# A nanobody against a phage tail assembly protein

The target is a phage tail assembly protein: MASKPRPTETIDLAYEVEIDGVSVDSLTMRRPTVRDQMIVDKMKGTDTEKAVKFFANLCEVSPSTIEALDTVDFTRLSEVLQDFQSPPSTT

The starting nanobody, numbered sequentially along its chain: QVQLQESGGGLVQAGGSLRLSCAASGRRSFSFGMGWFRQAPGKEREFVAAVNFVLRKTYNADSVKGRFTISRDNAKNTVSLQMNSLKPEDTAVYYCAAVSNVDIEERDFVYWGQGTQVTVSS

Here is the predicted structure of the unmutated complex.
């Protein structure tokens, strides 16, 4: 396959977290697809619960990992997501 | 913090349309959602519409459902409210607001614009 890989973004956490004895100091978010959006649209729960699961899926970590983040790091995830959803620059 | 500036208000005949816009700027652009509220003279401020940026979900008050459409322009970091089939009862000051949390609840809107007047004449 000759196409470029889809870019990801690594977020260095301002405040690392420990999950099951393992320290996590960064997360890597993949670009969302239409399927990712369809999955989150069908979830039950509050909007916060859905957002946690959405980020967990995109970062390929447990929801508990996202739940443990400092709010400044949770905000950073939202900023990265929005950057992915911006149209590509034109030349 | 976040600064919000509304535009697009004015005077319009009943049955007409207006498009409001809200630009967000300042330190650390707002990341979770934005919405519109309105306040008519002598009445309490009421929710109109909101968009959740993370979930890409929109919310509308029953009183405007089917007539108002909220949308976001990621490239311009703006949120717009398309108001169609306007009625005199829609006359109010319209405020753009932003949340500090991913839940879109009225109490979670903590950043507010100065407001823009919309007047719908008979």
């Amino acid at each position: 396959m000759a196409s470029k890989p889809r870019p990801t973004e690594t977020i260095d956490l301002a405040y690392e977290v420990e999950i099951d004895g393992v320290s996590v100091d960064s997360l890597t978010m993949r670009r969302p697809t239409v399927r990712d959006q369809m999955i989150v649209d069908k979830m039950k729960g509050t909007d916060t619960e859905k957002a946690v699961k959405f980020f967990a899926n995109l970062c390929e970590v447990s929801p508990s990992t996202i739940e443990a983040l400092d709010t400044v790091d949770f905000t950073r995830l939202s900023e990265v997501l929005q950057d992915f959803q911006s149209p590509p620059s034109t030349t | 913090q976040v600064q919000l500036q509304e535009s697009g208000g004015g005077l319009v005949q009943a049955g007409g349309s207006l498009r409001l816009s809200c630009a967000a700027s300042g330190r650390r652009s707002f990341s979770f959602g934005m919405g519109w509220f309105r306040q008519a003279p002598g009445k309490e401020r009421e929710f109109v519409a909101a968009v959740n940026f993370v979930l890409r979900k929109t919310y509308n008050a029953d009183s405007v459902k089917g007539r108002f459409t909220i949308s976001r322009d990621n490239a311009k970091n703006t949120v717009s409210l398309q108001m169609n089939s306007l009625k005199p009862e829609d006359t109010a000051v319209y405020y753009c607001a932003a949340v500090s949390n991913v839940d879109i609840e009225e109490r979670d809107f903590v950043y507010w614009g100065q407001g823009t007047q919309v007047t719908v004449s008979s």

All structures and binding outcomes here come from computation, not measurement.

## CDR3 and CDR1 at the target's helices

Round 1 makes the substitution V102D in the binder's CDR3, where valine packs against target T48, A51 and F74. Given V102D, predicted binding drops. The aspartate no longer reaches A51, and the neighbouring binder D103 loses its hydrogen bonds to target T48. A charge probably suits this largely nonpolar spot poorly. The starting design remains the parent sequence, the best so far, on which each round builds.

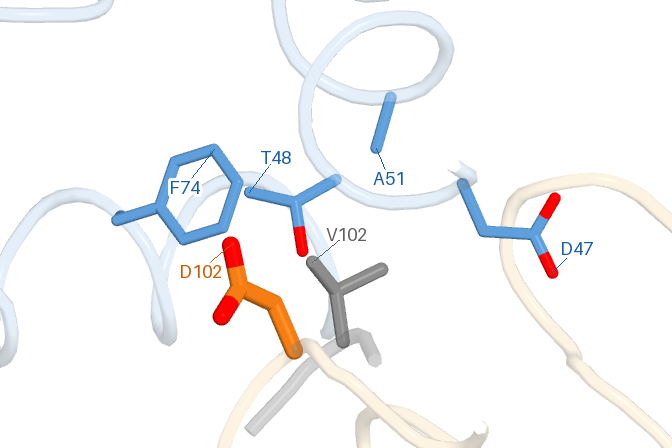
V102D near target D47, T48, A51 and F74, with the old side chain gray, the new one orange and target residues blue. The close-ups each come from a single predicted structure, whose polar contacts are dashed; the text goes by what most predictions agree on, which may be fewer bonds.

Round 2 combines F30G, S31Q and F32I in CDR1 with D103W. On the target, the original F30 grazes Q82, the S31 backbone hydrogen-bonds to S78 and Q82, F32 lies against F74, T75 and S78, and D103 bonds to T48. The prediction is a worse binder. I32 retains only target F74, Q31 bonds only to Q82, and W103 merely brushes T48. These losses may outweigh a new salt bridge from binder K76 to target D83.

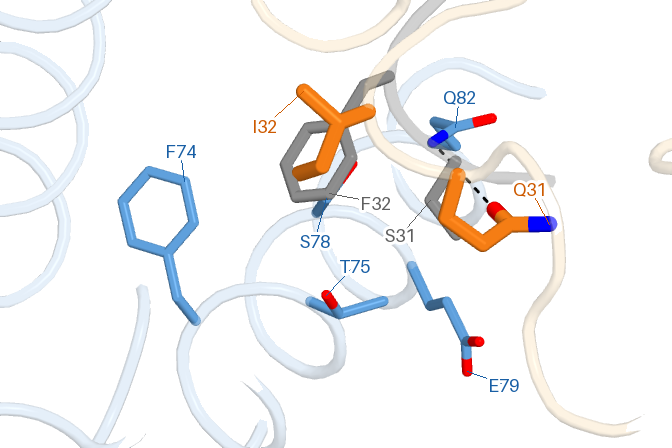
S31Q and F32I beside target F74, T75, S78, E79 and Q82.

Round 3 tries I104L, at a CDR3 residue that just brushes target D47. If the binder takes on I104L, its engagement will likely be enhanced. The contacts do not explain this: leucine has no stable target partner, and binder S31 loses its bond to target Q82. I104L joins the parent sequence.

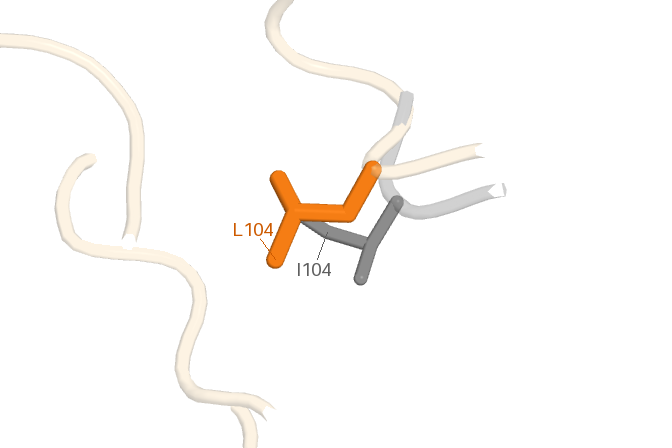
I104L, with no target residue close enough to draw.

Round 4 brings F32N, N52K, K57M and V102M. Binder F32 and V102 both rest on target F74, while N52 skims target D47 and K57 forms a salt bridge with it. Applied to the parent sequence, the set strongly disfavors predicted binding. The variant cannot be placed reliably on the target. Removing both an aromatic ring and a charge partner is a plausible cause.

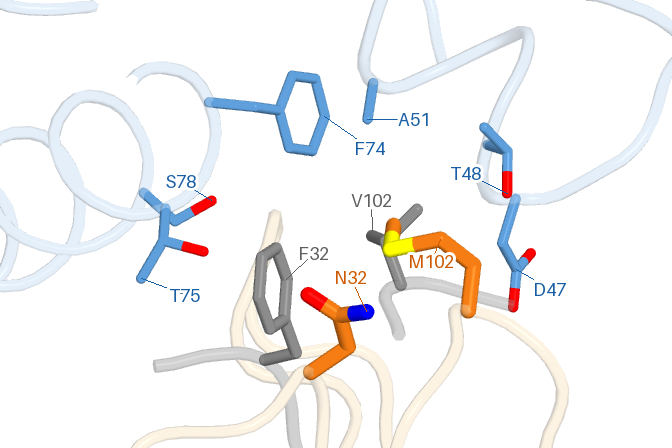
V102M and F32N with target D47, T48, A51, F74, T75 and S78.

Round 5 pairs S31D with R56T. The S31 backbone bonds to target S78, and R56, in CDR2, lightly touches target Q37 and Q85. Per the model, the pair probably lowers affinity greatly. Yet those contacts persist, and D31 adds a backbone bond to target Q82. Charge may matter instead, since both substitutions make the binder more negative and target E79 is nearby.

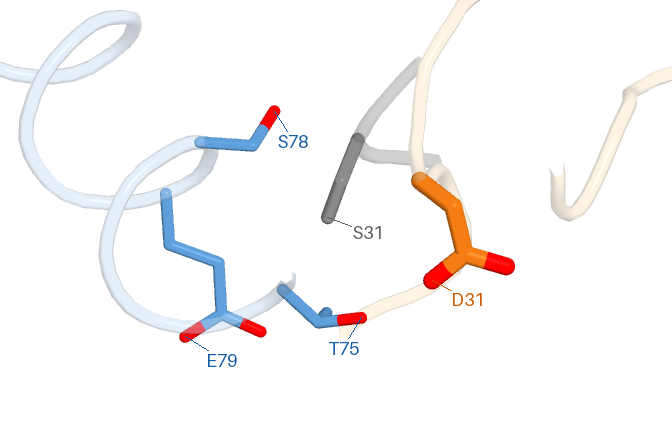
S31D beside target T75, S78 and E79.

## CDR2 near target Q37 and D47

Round 6 tests L55R and R56N. Binder L55 packs against target D47 and K50 and bonds through its backbone to Q37, which R56 also skims. With these substitutions, predicted binding drops sharply. No dependable bound arrangement emerges. Arginine at 55 would bring positive charge close to target K50, though the effect of R56N cannot be separated out.

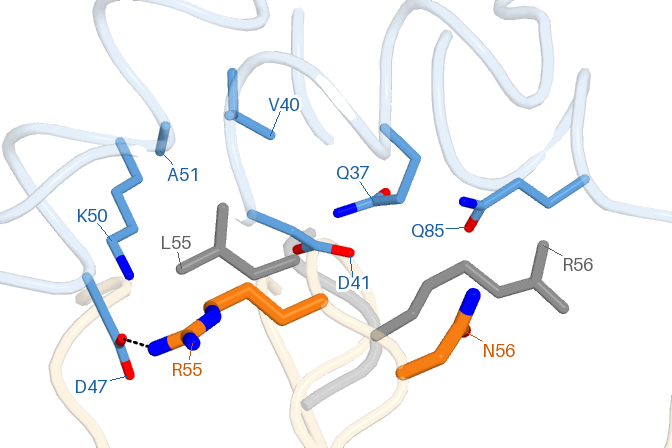
L55R and R56N among target Q37, V40, D41, D47, K50, A51 and Q85.

Round 7 combines S31R, F53I, L55A and D103P. Binder S31 bonds to target S78, F53 grazes Q82 and Q85, L55 sits on D47 and K50, and D103 hydrogen-bonds to D47 and T48. The model returns a far worse binder. Its position on the target is uncertain. Alanine offers less packing surface, and proline cannot make aspartate's side-chain bonds, so several losses may add up.

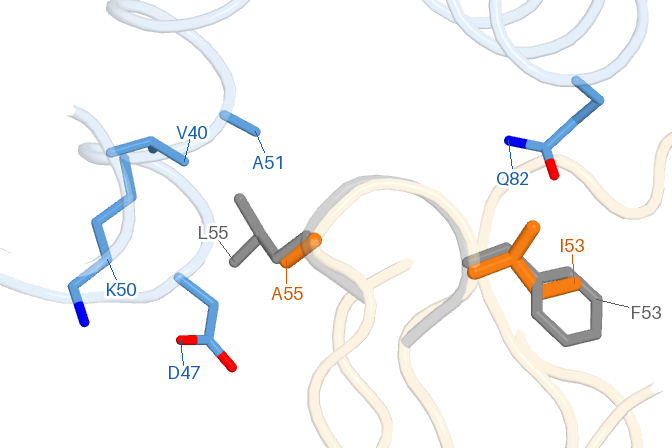
L55A and F53I, overlaid on the parent sequence's pose, near target V40, D47, K50, A51 and Q82.

Round 8 returns to CDR1 with S31I alone, replacing the serine whose backbone bonds to target S78. With isoleucine here, engagement will likely be impaired. The backbone bond moves to target Q82, and binder V102 comes away from target F74. In this parent sequence, the branched side chain may shift how the loops sit.

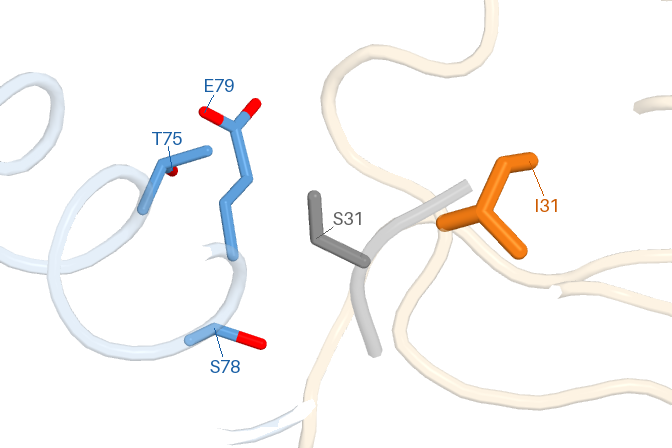
S31I next to target T75, S78 and E79.

Round 9 introduces L55Y, K57R, Y59K and N101K. Binder L55, K57 and Y59 converge on target D47 through packing, a salt bridge and a hydrogen bond, respectively, while N101 has no regular partner. Together, the substitutions strongly disfavor modelled binding. Y55 adds packing on target V40 and A51 and a bond to D47, and R57 keeps the salt bridge, but K59 loses contact. That loss or the added positive charge may be responsible. More contacts need not mean a better design.

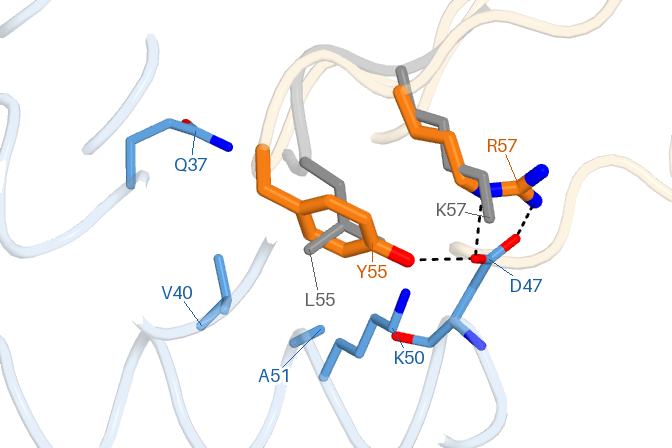
L55Y and K57R with target Q37, V40, D47, K50 and A51.

Round 10 applies S31K, L55M, Y59P and V102I. The old residues meet the target at S78 (S31), Q37, D47 and K50 (L55), D47 (Y59), and T48, A51 and F74 (V102). Per the model, affinity probably falls steeply. The complex has no trustworthy geometry. Proline removes the tyrosine hydroxyl and may distort the backbone, but any of these changes could contribute.

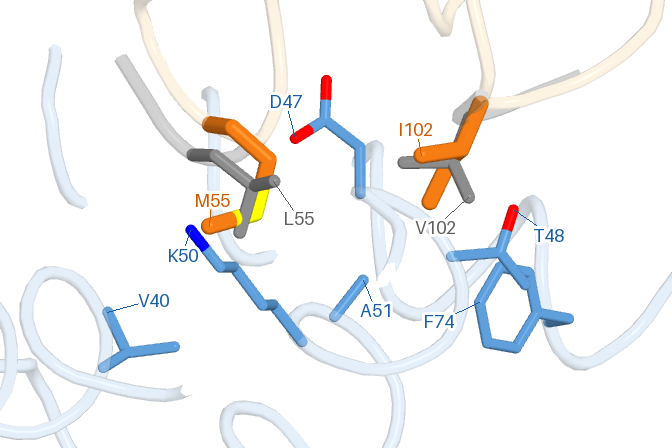
L55M and V102I near target V40, D47, T48, K50, A51 and F74.

Round 11 makes L55R, R56H, K57W and D103T. Binder L55, K57 and D103 all contact target D47, and R56 brushes Q37 and Q85. Given this set, predicted binding drops a long way. The model finds no convincing placement. Tryptophan cannot form the salt bridge, and arginine at 55 again approaches target K50, either of which might unsettle CDR2.

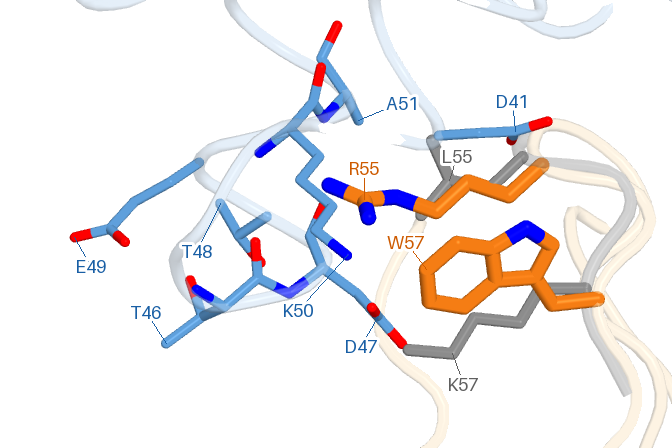
L55R and K57W, laid onto the parent sequence's pose, near target D41, D47, T48, K50 and A51.

## Loop positions around the contact face

Round 12 combines F30G in CDR1 with V99A, S100T and D108A in CDR3. None of the original residues holds a steady target contact. The prediction is a better binder. The replacements also stay clear of the target, but binder R28 gains a salt bridge to target D83, and S31 regains its bond to Q82. The effect is probably indirect, through loop shape, and cannot be assigned to one substitution. All four enter the parent sequence.

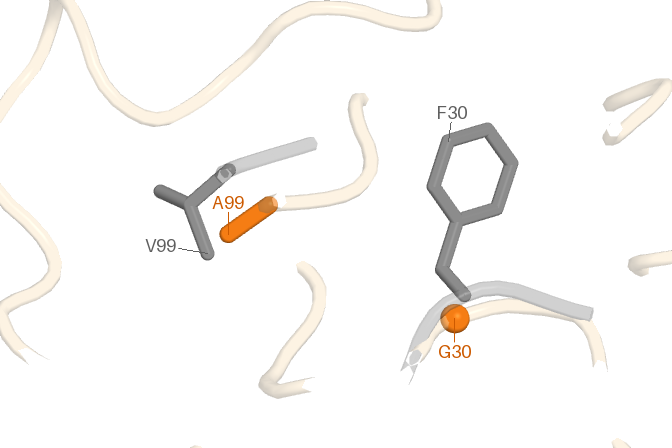
F30G and V99A, with no target residue near enough to show.

Round 13 tries R28W, G30S, R56Y and D103T. Binder R28 packs on target E79 and pairs with D83, G30 has no partner, R56 lies against Q37 and Q85, and D103 bonds to D47 and T48. If the binder takes these on, engagement will likely be impaired. Y56 gains packing on target F54 and a bond to Q85. However, W28 loses contact, T103 keeps only a bond to target T48, and binder L55 loses its bond to target Q37. The lost polar contacts plausibly outweigh the gains.

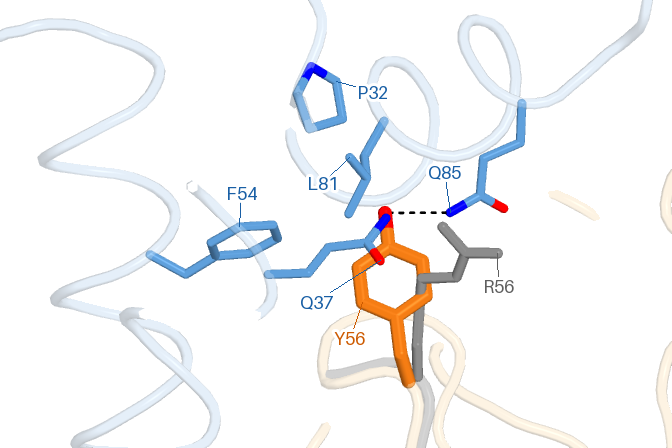
R56Y among target P32, Q37, F54, L81 and Q85.

## The hydrophobic patch around target F74

Round 14 brings G30L, F32K, Y59W and D103T. Binder G30 is free of the target, F32 covers target F74, T75 and S78, Y59 bonds to D47, and D103 to D47 and T48. Applied to the parent sequence, these heavily disfavor predicted binding. No reliable complex results. Lysine is probably a poor stand-in for a ring against F74, and the bonds around D47 may suffer too.

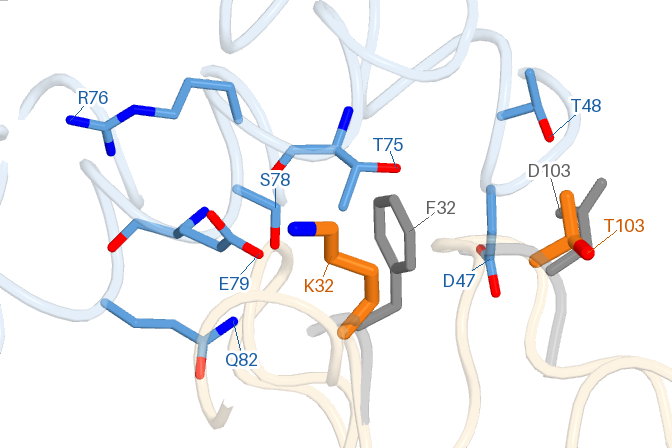
F32K and D103T, superimposed on the parent sequence's pose, near target D47, T48, T75, S78 and E79.

Round 15 tests F32I, F53I, K57M and V102T. Binder F32 rests on target F74, T75 and S78, F53 on Q82, and V102 on T48 and A51, while K57 pairs with D47. The model suggests much lower affinity. How this variant would sit is unresolved. Losing both rings and the salt bridge is a likely reason, with no single substitution isolated.

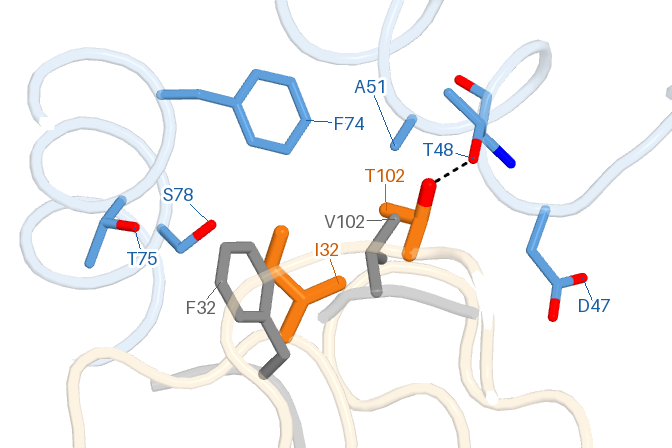
V102T and F32I beside target D47, T48, A51, F74, T75 and S78.

Round 16 pairs S31I with V54I. The S31 backbone bonds to target S78 and Q82, and binder V54 nestles against target A51, F55 and L81. Given the pair, predicted binding rises. I54 keeps those partners and also reaches target F74 and S78, while I31 only grazes Q82. Binder S29 gains a bond to target E79, and R28 loses its salt bridge. Because S31I alone fared worse in an earlier parent sequence, fuller hydrophobic packing by I54 is the likelier explanation, although V54I is never tested alone. Both are kept.

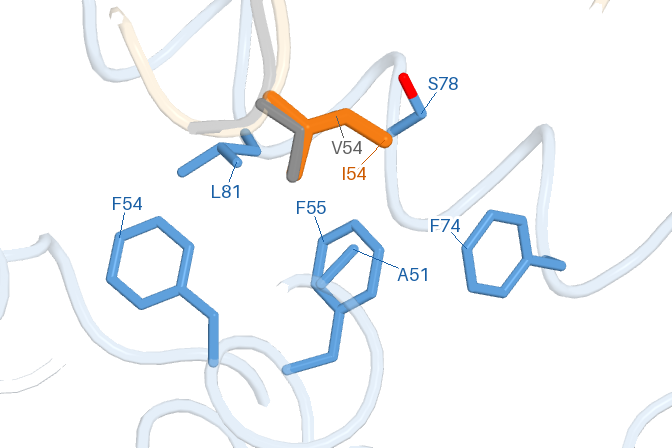
V54I among target A51, F54, F55, F74, S78 and L81.

## The interface as a whole

The best design carries F30G, S31I, V54I, V99A, S100T, I104L and D108A. It is predicted to bind far better than the start, with a confidently modelled interface.

Its sequence is: QVQLQESGGGLVQAGGSLRLSCAASGRRSGIFGMGWFRQAPGKEREFVAAVNFILRKTYNADSVKGRFTISRDNAKNTVSLQMNSLKPEDTAVYYCAAATNVDLEERAFVYWGQGTQVTVSS

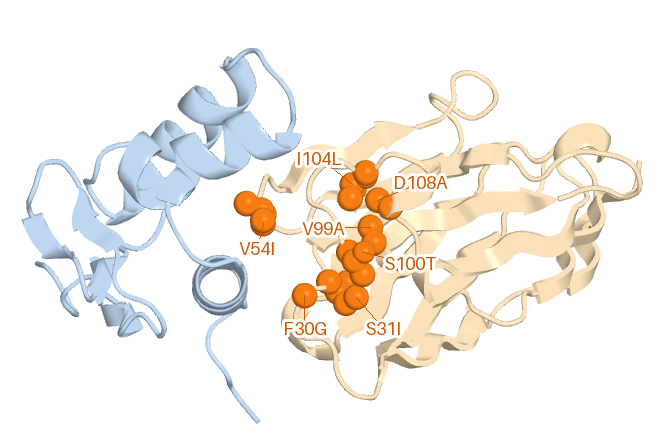
The final complex, with the target pale blue, the binder pale orange and side chains that differ from the start as orange spheres.

The predictions favor nonpolar side chains against the target's helical patch of A51, F55, F74 and L81: isoleucine at binder 54, flanked by aromatic F32 and compact V102. Around target D47 and T48, they favor binder L55 for packing, positive K57 for a salt bridge, and Y59 and D103 for hydrogen bonds. At the rim, binder S29 meets target E79, F53 and framework R72 meet Q82, and R56 meets Q85.

The predictions disfavor aspartate at binder 102, and every variant that replaces F32, L55, R56, K57, Y59 or D103 also fares worse, although those substitutions always come in groups. They favor preserving these contacts while exploring modest increases in hydrophobic bulk at position 54 and changes at loop positions that hardly touch the target.